Q: The target is a GAF domain-containing protein from Paenibacillus: MKKIQELFDRLRTETGSDFVGIAVTDGSHRQGRWIGASGSQNDRYRHMVLKPGRGLAGTALLTARSVTGRAGSGPRASGSAECPLMLAEGLSSAAAVPIRHLGRMLGVLYVGMRQEHEYTSGSLTVLEARAETIGGQLRDGGFAGEPHRNHS

The starting minibinder is: NSESDWEERVVIEVRRGDRLARLFIIRGEYYIMTLSNLRSPGPITAFIERISKEEFERLLRILRRLKRQ

Predicted structure:
Amino acid sequence: MKKIQELFDRLRTETGSDFVGIAVTDGSHRQGRWIGASGSQNDRYRHMVLKPGRGLAGTALLTARSVTGRAGSGPRASGSAECPLMLAEGLSSAAAVPIRHLGRMLGVLYVGMRQEHEYTSGSLTVLEARAETIGGQLRDGGFAGEPHRNHS
Amino acid sequence: NSESDWEERVVIEVRRGDRLARLFIIRGEYYIMTLSNLRSPGPITAFIERISKEEFERLLRILRRLKRQ
């Protein structure tokens, strides 16, 4: 987990994002939980359940595709966040990228900004590459030791 | 007092080809999300907007008509 936290922190710095989070699923894609974040303003994300089709992250989970989103900023917008995680973290824009390993969906990498921002195709490509690296680490199960040395 | 207050409650969702519209509620506030690029291989694009209850009910009537078969 410390190596995952270092990846979150590094990715947040590299992308200039205000928030980075990772959710993991039980492999059946029925629901998932947020296992960590960088740049969070509060602990509300820890209690959110990732459900397929719900929010940007749930859409990424359901479709197995990257999703970018932005909140409207009309004159009456107090709190521009428009989905549960965007609302709880005060995000105005976000992207959710599938975490895969060897073709298997393991979770979602989520990034966001508290001001207007566009996650470009180029930045999504970088995020997708980082998500694949994270997928390998999640596949190995937490990284506290060497769990896969022998299987017989 | 409930962590589920932050959960999106979807009222209706309608897909028309490359786009999807979803009306939902979080903490008593009304929202629409539109998804685009559903049929292309690149990223899905979402635009999310807080709307008035009046606009929500207007859109709900429209979307119910579109969804009804």
């Amino acid at each position: 987990m410390k190596k995952i936290q270092e990846l979150f922190d590094r990715l947040r710095t590299e992308t200039g994002s205000d928030f980075v989070g990772i959710a993991v699923t039980d492999g059946s894609h029925r629901q998932g939980r947020w296992i960590g974040a960088s740049g969070s303003q509060n602990d509300r994300y820890r209690h959110m359940v990732l459900k397929p089709g719900r929010g940007l992250a749930g859409t990424a989970l359901l479709t197995a595709r990257s999703v970018t989103g932005r909140a409207g900023s009309g004159p009456r917008a107090s709190g521009s966040a428009e989905c549960p995680l965007m609302l709880a973290e005060g995000l105005s824009s976000a992207a959710a990228v599938p975490i895969r390993h060897l073709g298997r969906m393991l979770g979602v990498l989520y990034v966001g900004m508290r001001q207007e921002h566009e996650y470009t195709s180029g930045s999504l490509t970088v995020l997708e590459a980082r998500a694949e690296t994270i997928g390998g680490q999640l596949r190995d199960g937490g990284f506290a030791g060497e769990p896969h040395r022998n299987h017989s | 007092n409930s962590e589920s207050d932050w959960e999106e409650r979807v009222v209706i969702e309608v897909r028309r080809g490359d786009r999807l519209a979803r009306l939902f509620i979080i903490r008593g506030e009304y929202y629409i999300m539109t998804l685009s690029n559903l049929r292309s291989p690149g990223p899905i694009t979402a635009f999310i907007e807080r709307i008035s209850k009046e606009e929500f009910e207007r859109l709900l009537r429209i979307l119910r008509r579109l969804k009804r078969q």

Where do they meet?

A: The binder's fourth strand pairs with target S66, T68, R70 and G72 through backbone hydrogen bonds. The loop before it holds target R65, while other binder residues reach target G53, R54 and E82. Every verdict on binding comes from a prediction, and the structures too are computed, not measured.

Q: Take that design as the baseline. Is the A46N mutant, altered in the fourth strand, predicted to retain less affinity?

A: Yes, far less. Binder A46 forms backbone hydrogen bonds with target T68 and R70, but the mutant cannot be placed reliably. A polar amide may be a poor match for the nonpolar surroundings of target L56 and V67.

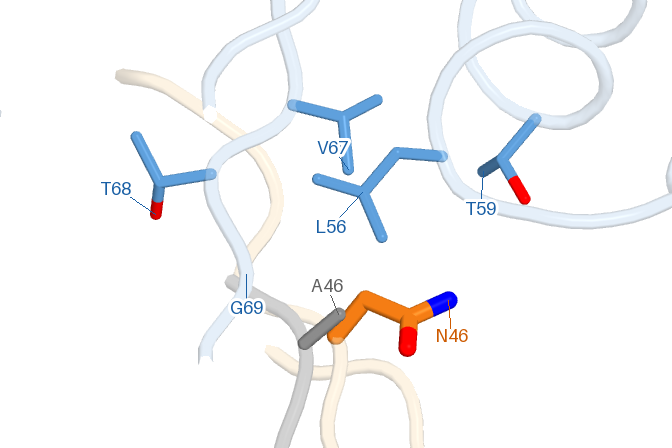
A46N near target L56, T59 and V67, with the old side chain gray, the new one orange and target residues blue. Dashes in these pictures mark polar contacts in a single prediction; some don't hold up in repeat predictions, and the text doesn't count them.

Q: I44T, in the same strand, would impair recognition of the target. True?

A: True, predicted recognition suffers. Binder I44 lies against target T63, R65 and V67, and its backbone pairs with target S66 and T68. No dependable binding mode emerges with threonine, which keeps the branched shape but probably offers too little nonpolar surface.

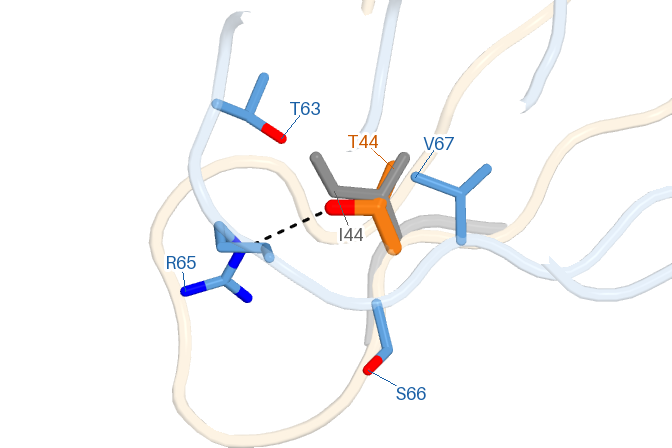
I44T beside target T63, R65, S66 and V67.

Q: Would V10D, in the first strand, be a gain or a loss for binding?

A: Neither, as modelled, so the baseline stays. Valine only grazes target R54, whereas aspartate forms a salt bridge with it. That arginine also ends up near the like charge of binder R22, and contacts with target H47 and R44 disappear, which may offset the bridge.

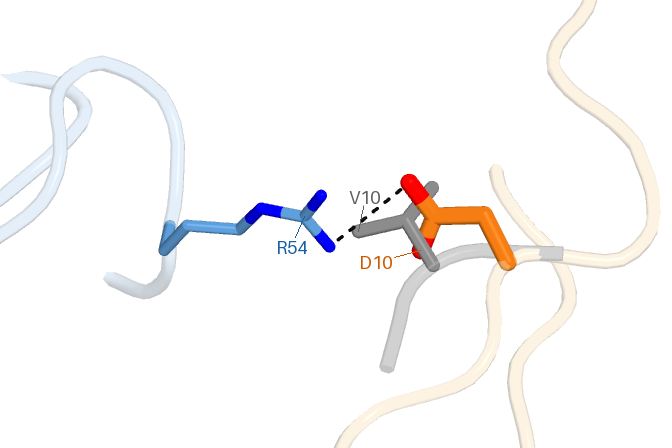
V10D beside target R54.

Q: How would you tag the loop mutation L38Q together with A46M: better, worse or tie?

A: Worse, by prediction. In the baseline, the backbone of binder L38 bonds to target R65 and A46 pairs with the target strand. The mutant has no trustworthy placement, so contacts cannot say which mutation is responsible.

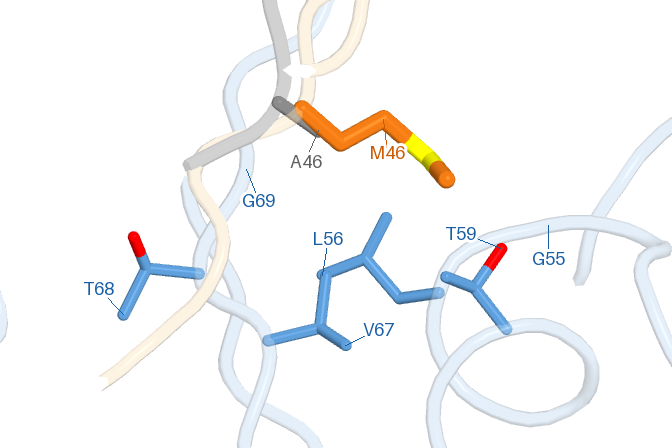
A46M among target G55, L56, T59 and V67.

Q: Does R22E, in the second strand, combined with A46Q leave less affinity than the baseline has?

A: Yes, less is predicted. Binder R22 donates a hydrogen bond to the backbone of target G53, which glutamate cannot do, and glutamine puts another amide at position 46. Either could hurt, but the mutant's docking is too uncertain to tell.

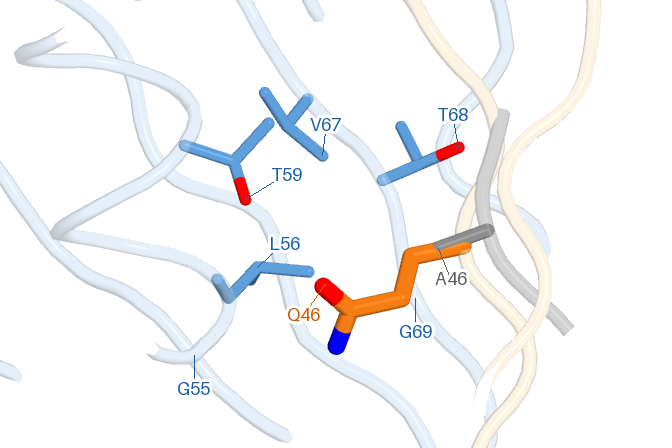
A46Q among target G55, L56, T59 and V67.

Q: Suppose I say that I48M, in the fourth strand, impairs recognition. True?

A: Not true; predicted recognition stays about steady, and the mutation is not kept. Isoleucine touches target E82 and pairs with target R70 and G72. Methionine adds packing against target L56 and M86 but gives up the G72 backbone bond, perhaps an even trade.

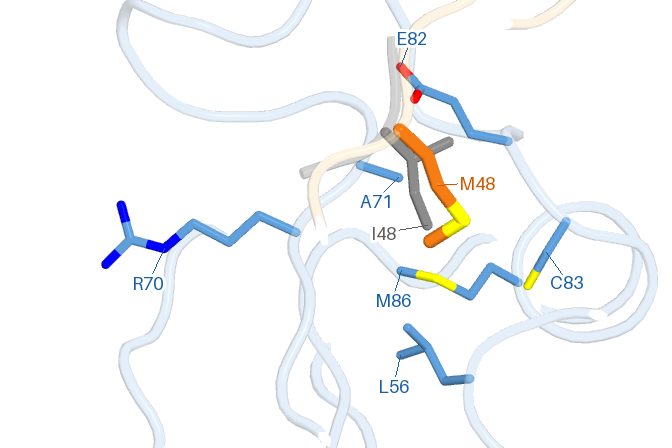
I48M with target L56, R70, E82 and M86.

Q: Would R27E in a loop, plus T45K in the fourth strand, be a gain or a loss?

A: A large predicted gain, and both enter the baseline. Direct contacts hardly explain it: binder R27 only brushes target L87, E27 has no lasting partner, and position 45 just skims target T68 with either side chain. Elsewhere, binder E8 gains a salt bridge to target R54 and binder A46 settles against target L56, while contacts with target H47 and R44 go. The binder may be seated better, but neither mutation can be credited alone.

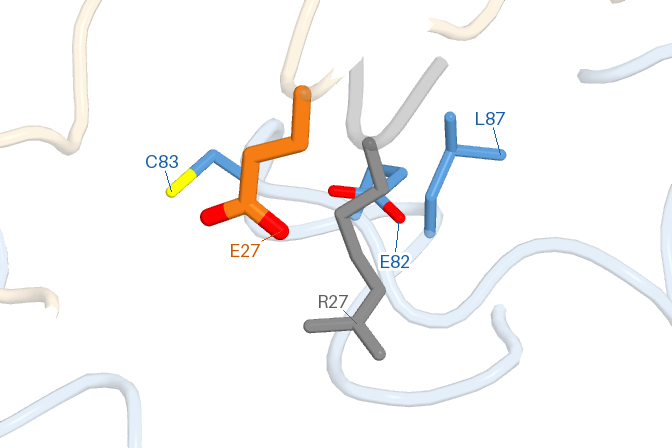
R27E with target E82, C83 and L87.

Q: Better, worse or tie for F24L, in the second strand, with A46M?

A: Worse in predicted binding. Neither side chain at binder position 24 keeps hold of the target here. Methionine at 46 retains alanine's strand pairing and its contact with target L56, without finding new partners. The contacts leave the loss unexplained.

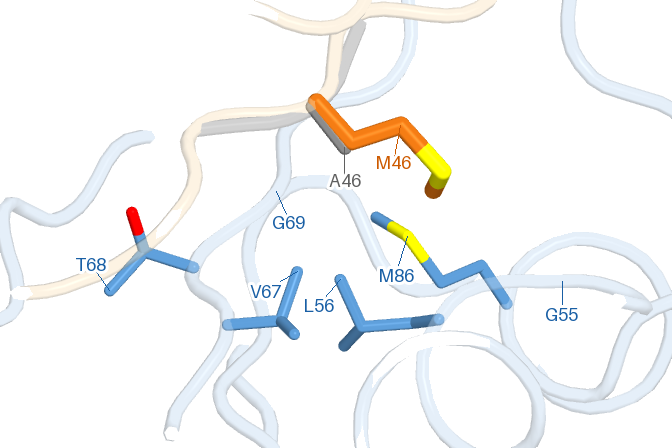
A46M with target G55, L56, V67 and M86.

Q: Does a mutant with I26A in the second strand and S40G in a loop retain less affinity?

A: Yes, it is expected to retain less. Binder I26 rests on target E82 and C83, while alanine scarcely reaches E82. Position 40 keeps its backbone bond to target R65. Lost packing is a plausible cause, though glycine might also loosen the loop.

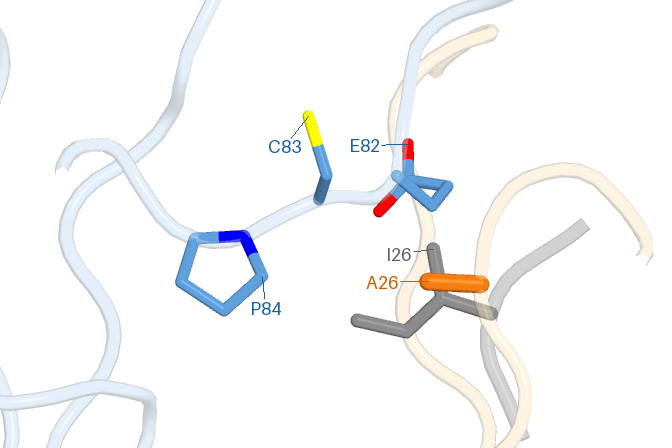
I26A beside target E82, C83 and P84.

Q: R39L, in that same loop, would impair recognition. True?

A: Not true; modelled recognition is about unchanged, and the baseline keeps arginine. Both side chains make only glancing contact with target R65. The salt bridge from binder E8 to target R54 drops out at no evident cost.

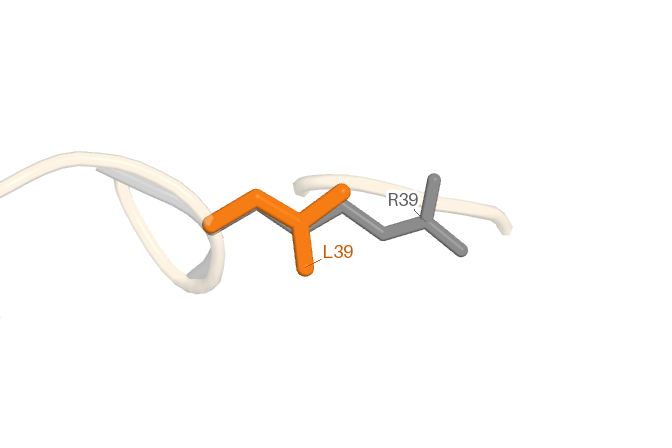
R39L, with no target residue close enough to be drawn.

Q: Is G42E, just before the fourth strand, together with K45Y a gain or a loss?

A: A large predicted loss. Binder position 42 keeps its backbone bond to target R65, and tyrosine even adds a hydrogen bond to target R70, so the contacts do not account for it. Glycine may allow a turn that glutamate strains, but the two effects are not separated.

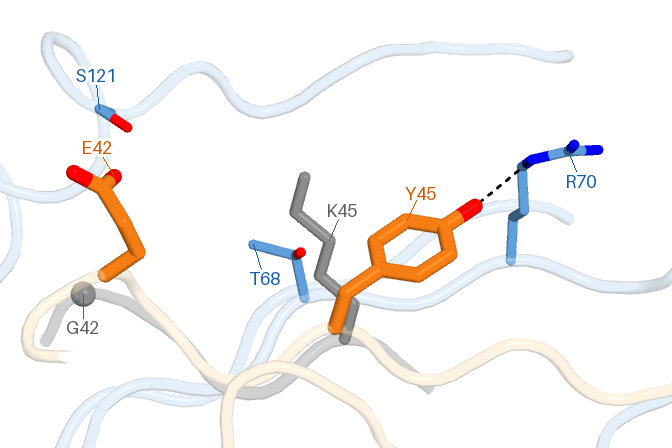
K45Y and G42E with target T68, R70 and S121.

Q: Which tag fits R22K with the fourth-strand mutation E49V: better, worse or tie?

A: Worse, as computed. Lysine preserves arginine's hydrogen bond to the backbone of target G53. Binder E49 is only lightly in touch with target G72, as valine is with target G72 and S73. Such similar contacts offer no clear reason.

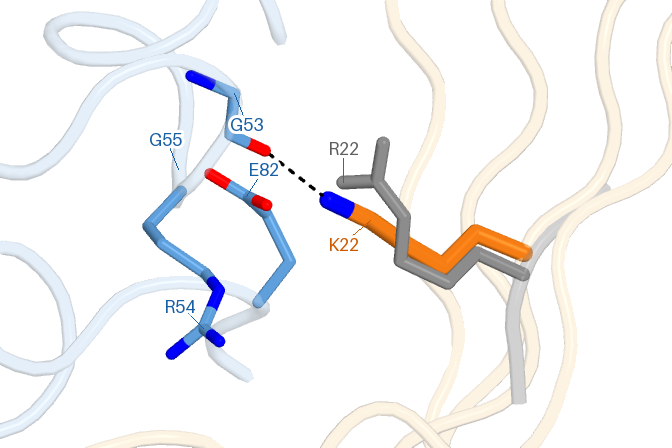
R22K with target G53, R54, G55 and E82.

Q: Does N37G in the loop, with F47E in the fourth strand, leave less affinity?

A: Yes, far less by prediction. The backbone of binder N37 bonds to target R65, and binder F47 lies over target R70 and G72. The mutant finds no convincing position on the target. A more flexible loop, the missing ring or both could be responsible.

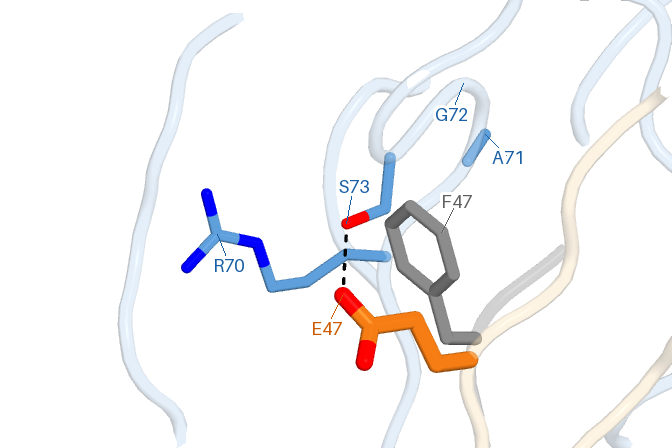
F47E beside target R70, A71, G72 and S73.

Q: A46F would impair recognition. True?

A: Not true; predicted recognition improves greatly, and A46F joins the baseline. Alanine packs against target L56 alone, whereas phenylalanine reaches target G55, L56, V67, G69 and M86 with the strand pairing intact. Binder I48 also picks up target A71 and P84. The ring seems to fill a nonpolar hollow that alanine leaves mostly empty. Flexible methionine may fill it less well, though it appears only alongside other mutations.

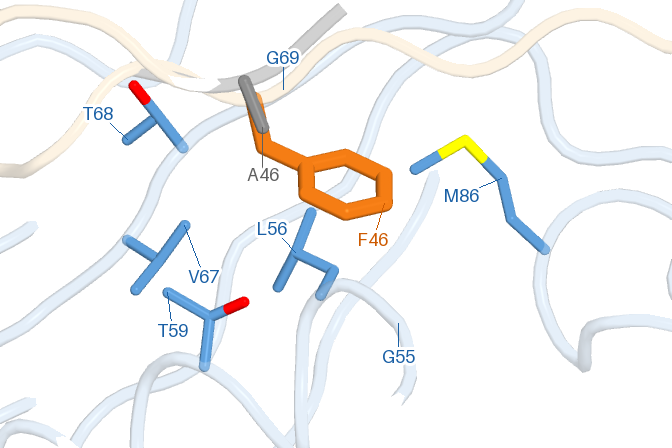
A46F among target G55, L56, V67, G69 and M86.

Q: Would E3R, near the binder's N-terminus, be a gain or a loss?

A: Neither, in the prediction, and it is not carried forward. Neither glutamate nor arginine makes a persistent target contact here, which probably explains why reversing the charge matters so little.

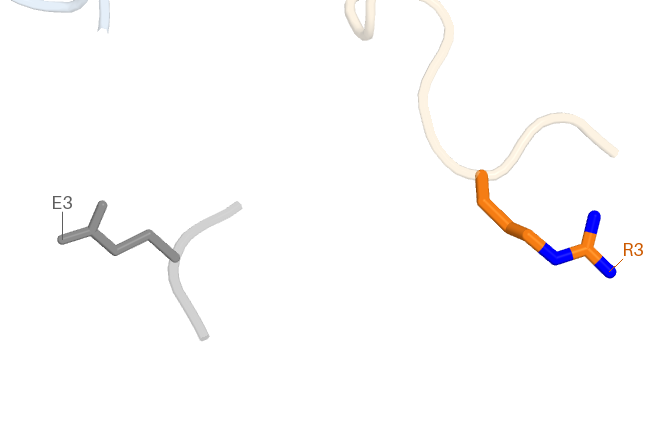
E3R, with the old binder laid onto the new pose and no target residue close enough to be drawn.

Q: And W6I, in the same loop: better, worse or tie?

A: Worse, as modelled. Binder W6 leans on target E82, while isoleucine finds no stable partner. The binder shifts: its R22 gains a salt bridge to target E82, but its E8 comes near that same negative charge, and its F46 loses target V67 and M86. The large tryptophan ring may help set the binder's orientation.

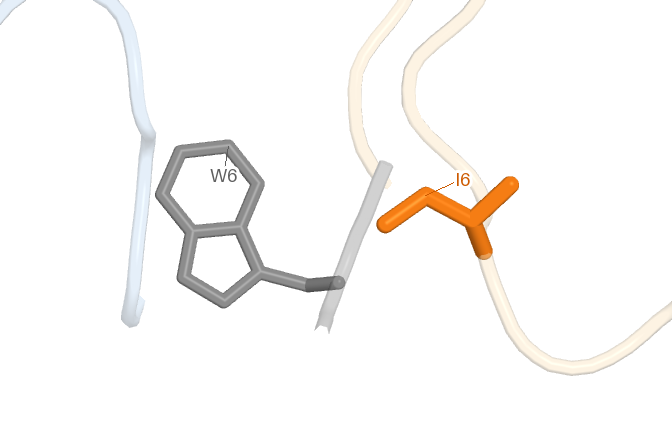
W6I, with the old binder laid onto the new pose and no target residue near enough to show.

Q: Does F47E on its own retain less affinity than the baseline?

A: Yes, less is predicted. Glutamate still touches target R70 but loses phenylalanine's contact with target G72. Its binder neighbours suffer too: F46 loses target V67, I48 loses target P84, and E49 loses a hydrogen bond to target G74. The ring apparently supports this strand better than an opposite charge beside the arginine does.

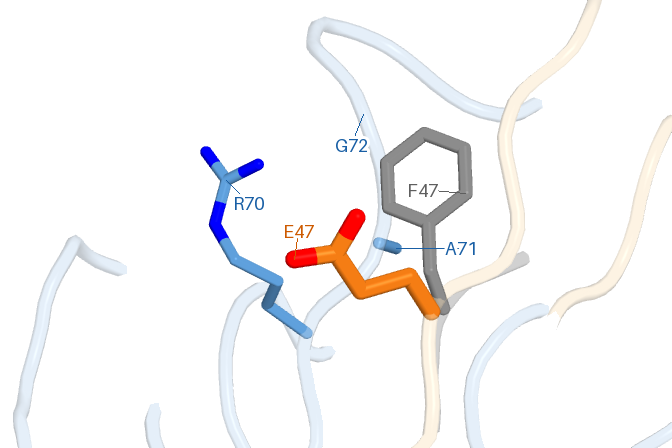
F47E beside target R70, A71 and G72.

Q: Would R22L, with Y31W in the third strand, be a gain or a loss?

A: A large loss in predicted binding. Leucine cannot make arginine's hydrogen bond to target G53. Binder Y31 sits against target P84 and L87, and tryptophan keeps only L87. Each mutation removes a contact, so the blame cannot be pinned on one.

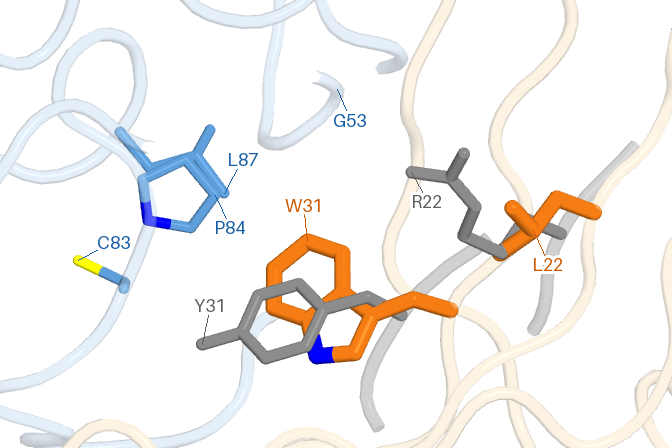
Y31W and R22L with target G53, C83, P84 and L87.

Q: Which design comes out best overall?

A: The one carrying R27E, T45K and A46F, predicted to bind far better than the start and with a confidently modelled interface: NSESDWEERVVIEVRRGDRLARLFIIEGEYYIMTLSNLRSPGPIKFFIERISKEEFERLLRILRRLKRQ

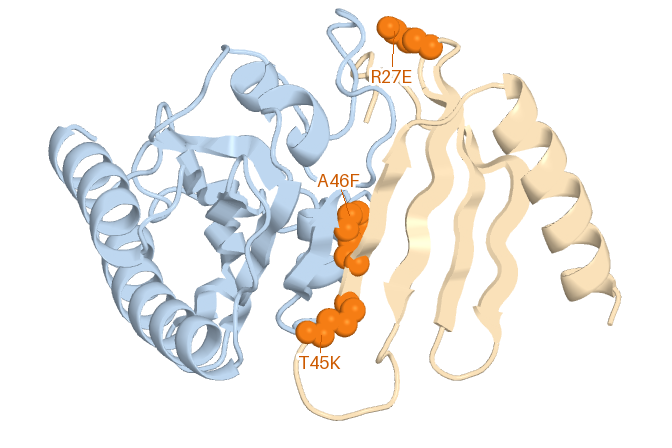
The final complex, with the target pale blue, the binder pale orange and the side chains that differ from the start as orange spheres.

Q: What does this target want from a binder?

A: The predictions favor a strand that pairs with the target from S66 to G72, through binder positions 44, 46 and 48, and carries nonpolar side chains. The clearest preference is phenylalanine at 46, against target L56, V67 and M86. Isoleucine suits 44, phenylalanine suits 47, and 48 accepts isoleucine or methionine. The preceding loop holds target R65 through its backbone.

Away from the strand, they favor binder W6 against target E82, and E27 with K45 as a pair. Keeping binder R22 for its hydrogen bond, I26 and Y31 for packing, and G42 in the loop looks prudent, though that evidence comes from double mutants. They disfavor the polar replacements tried at 44, 46 and 47, and trading the ring at 6 for isoleucine. An extra salt bridge or hydrogen bond is no assurance of better predicted binding.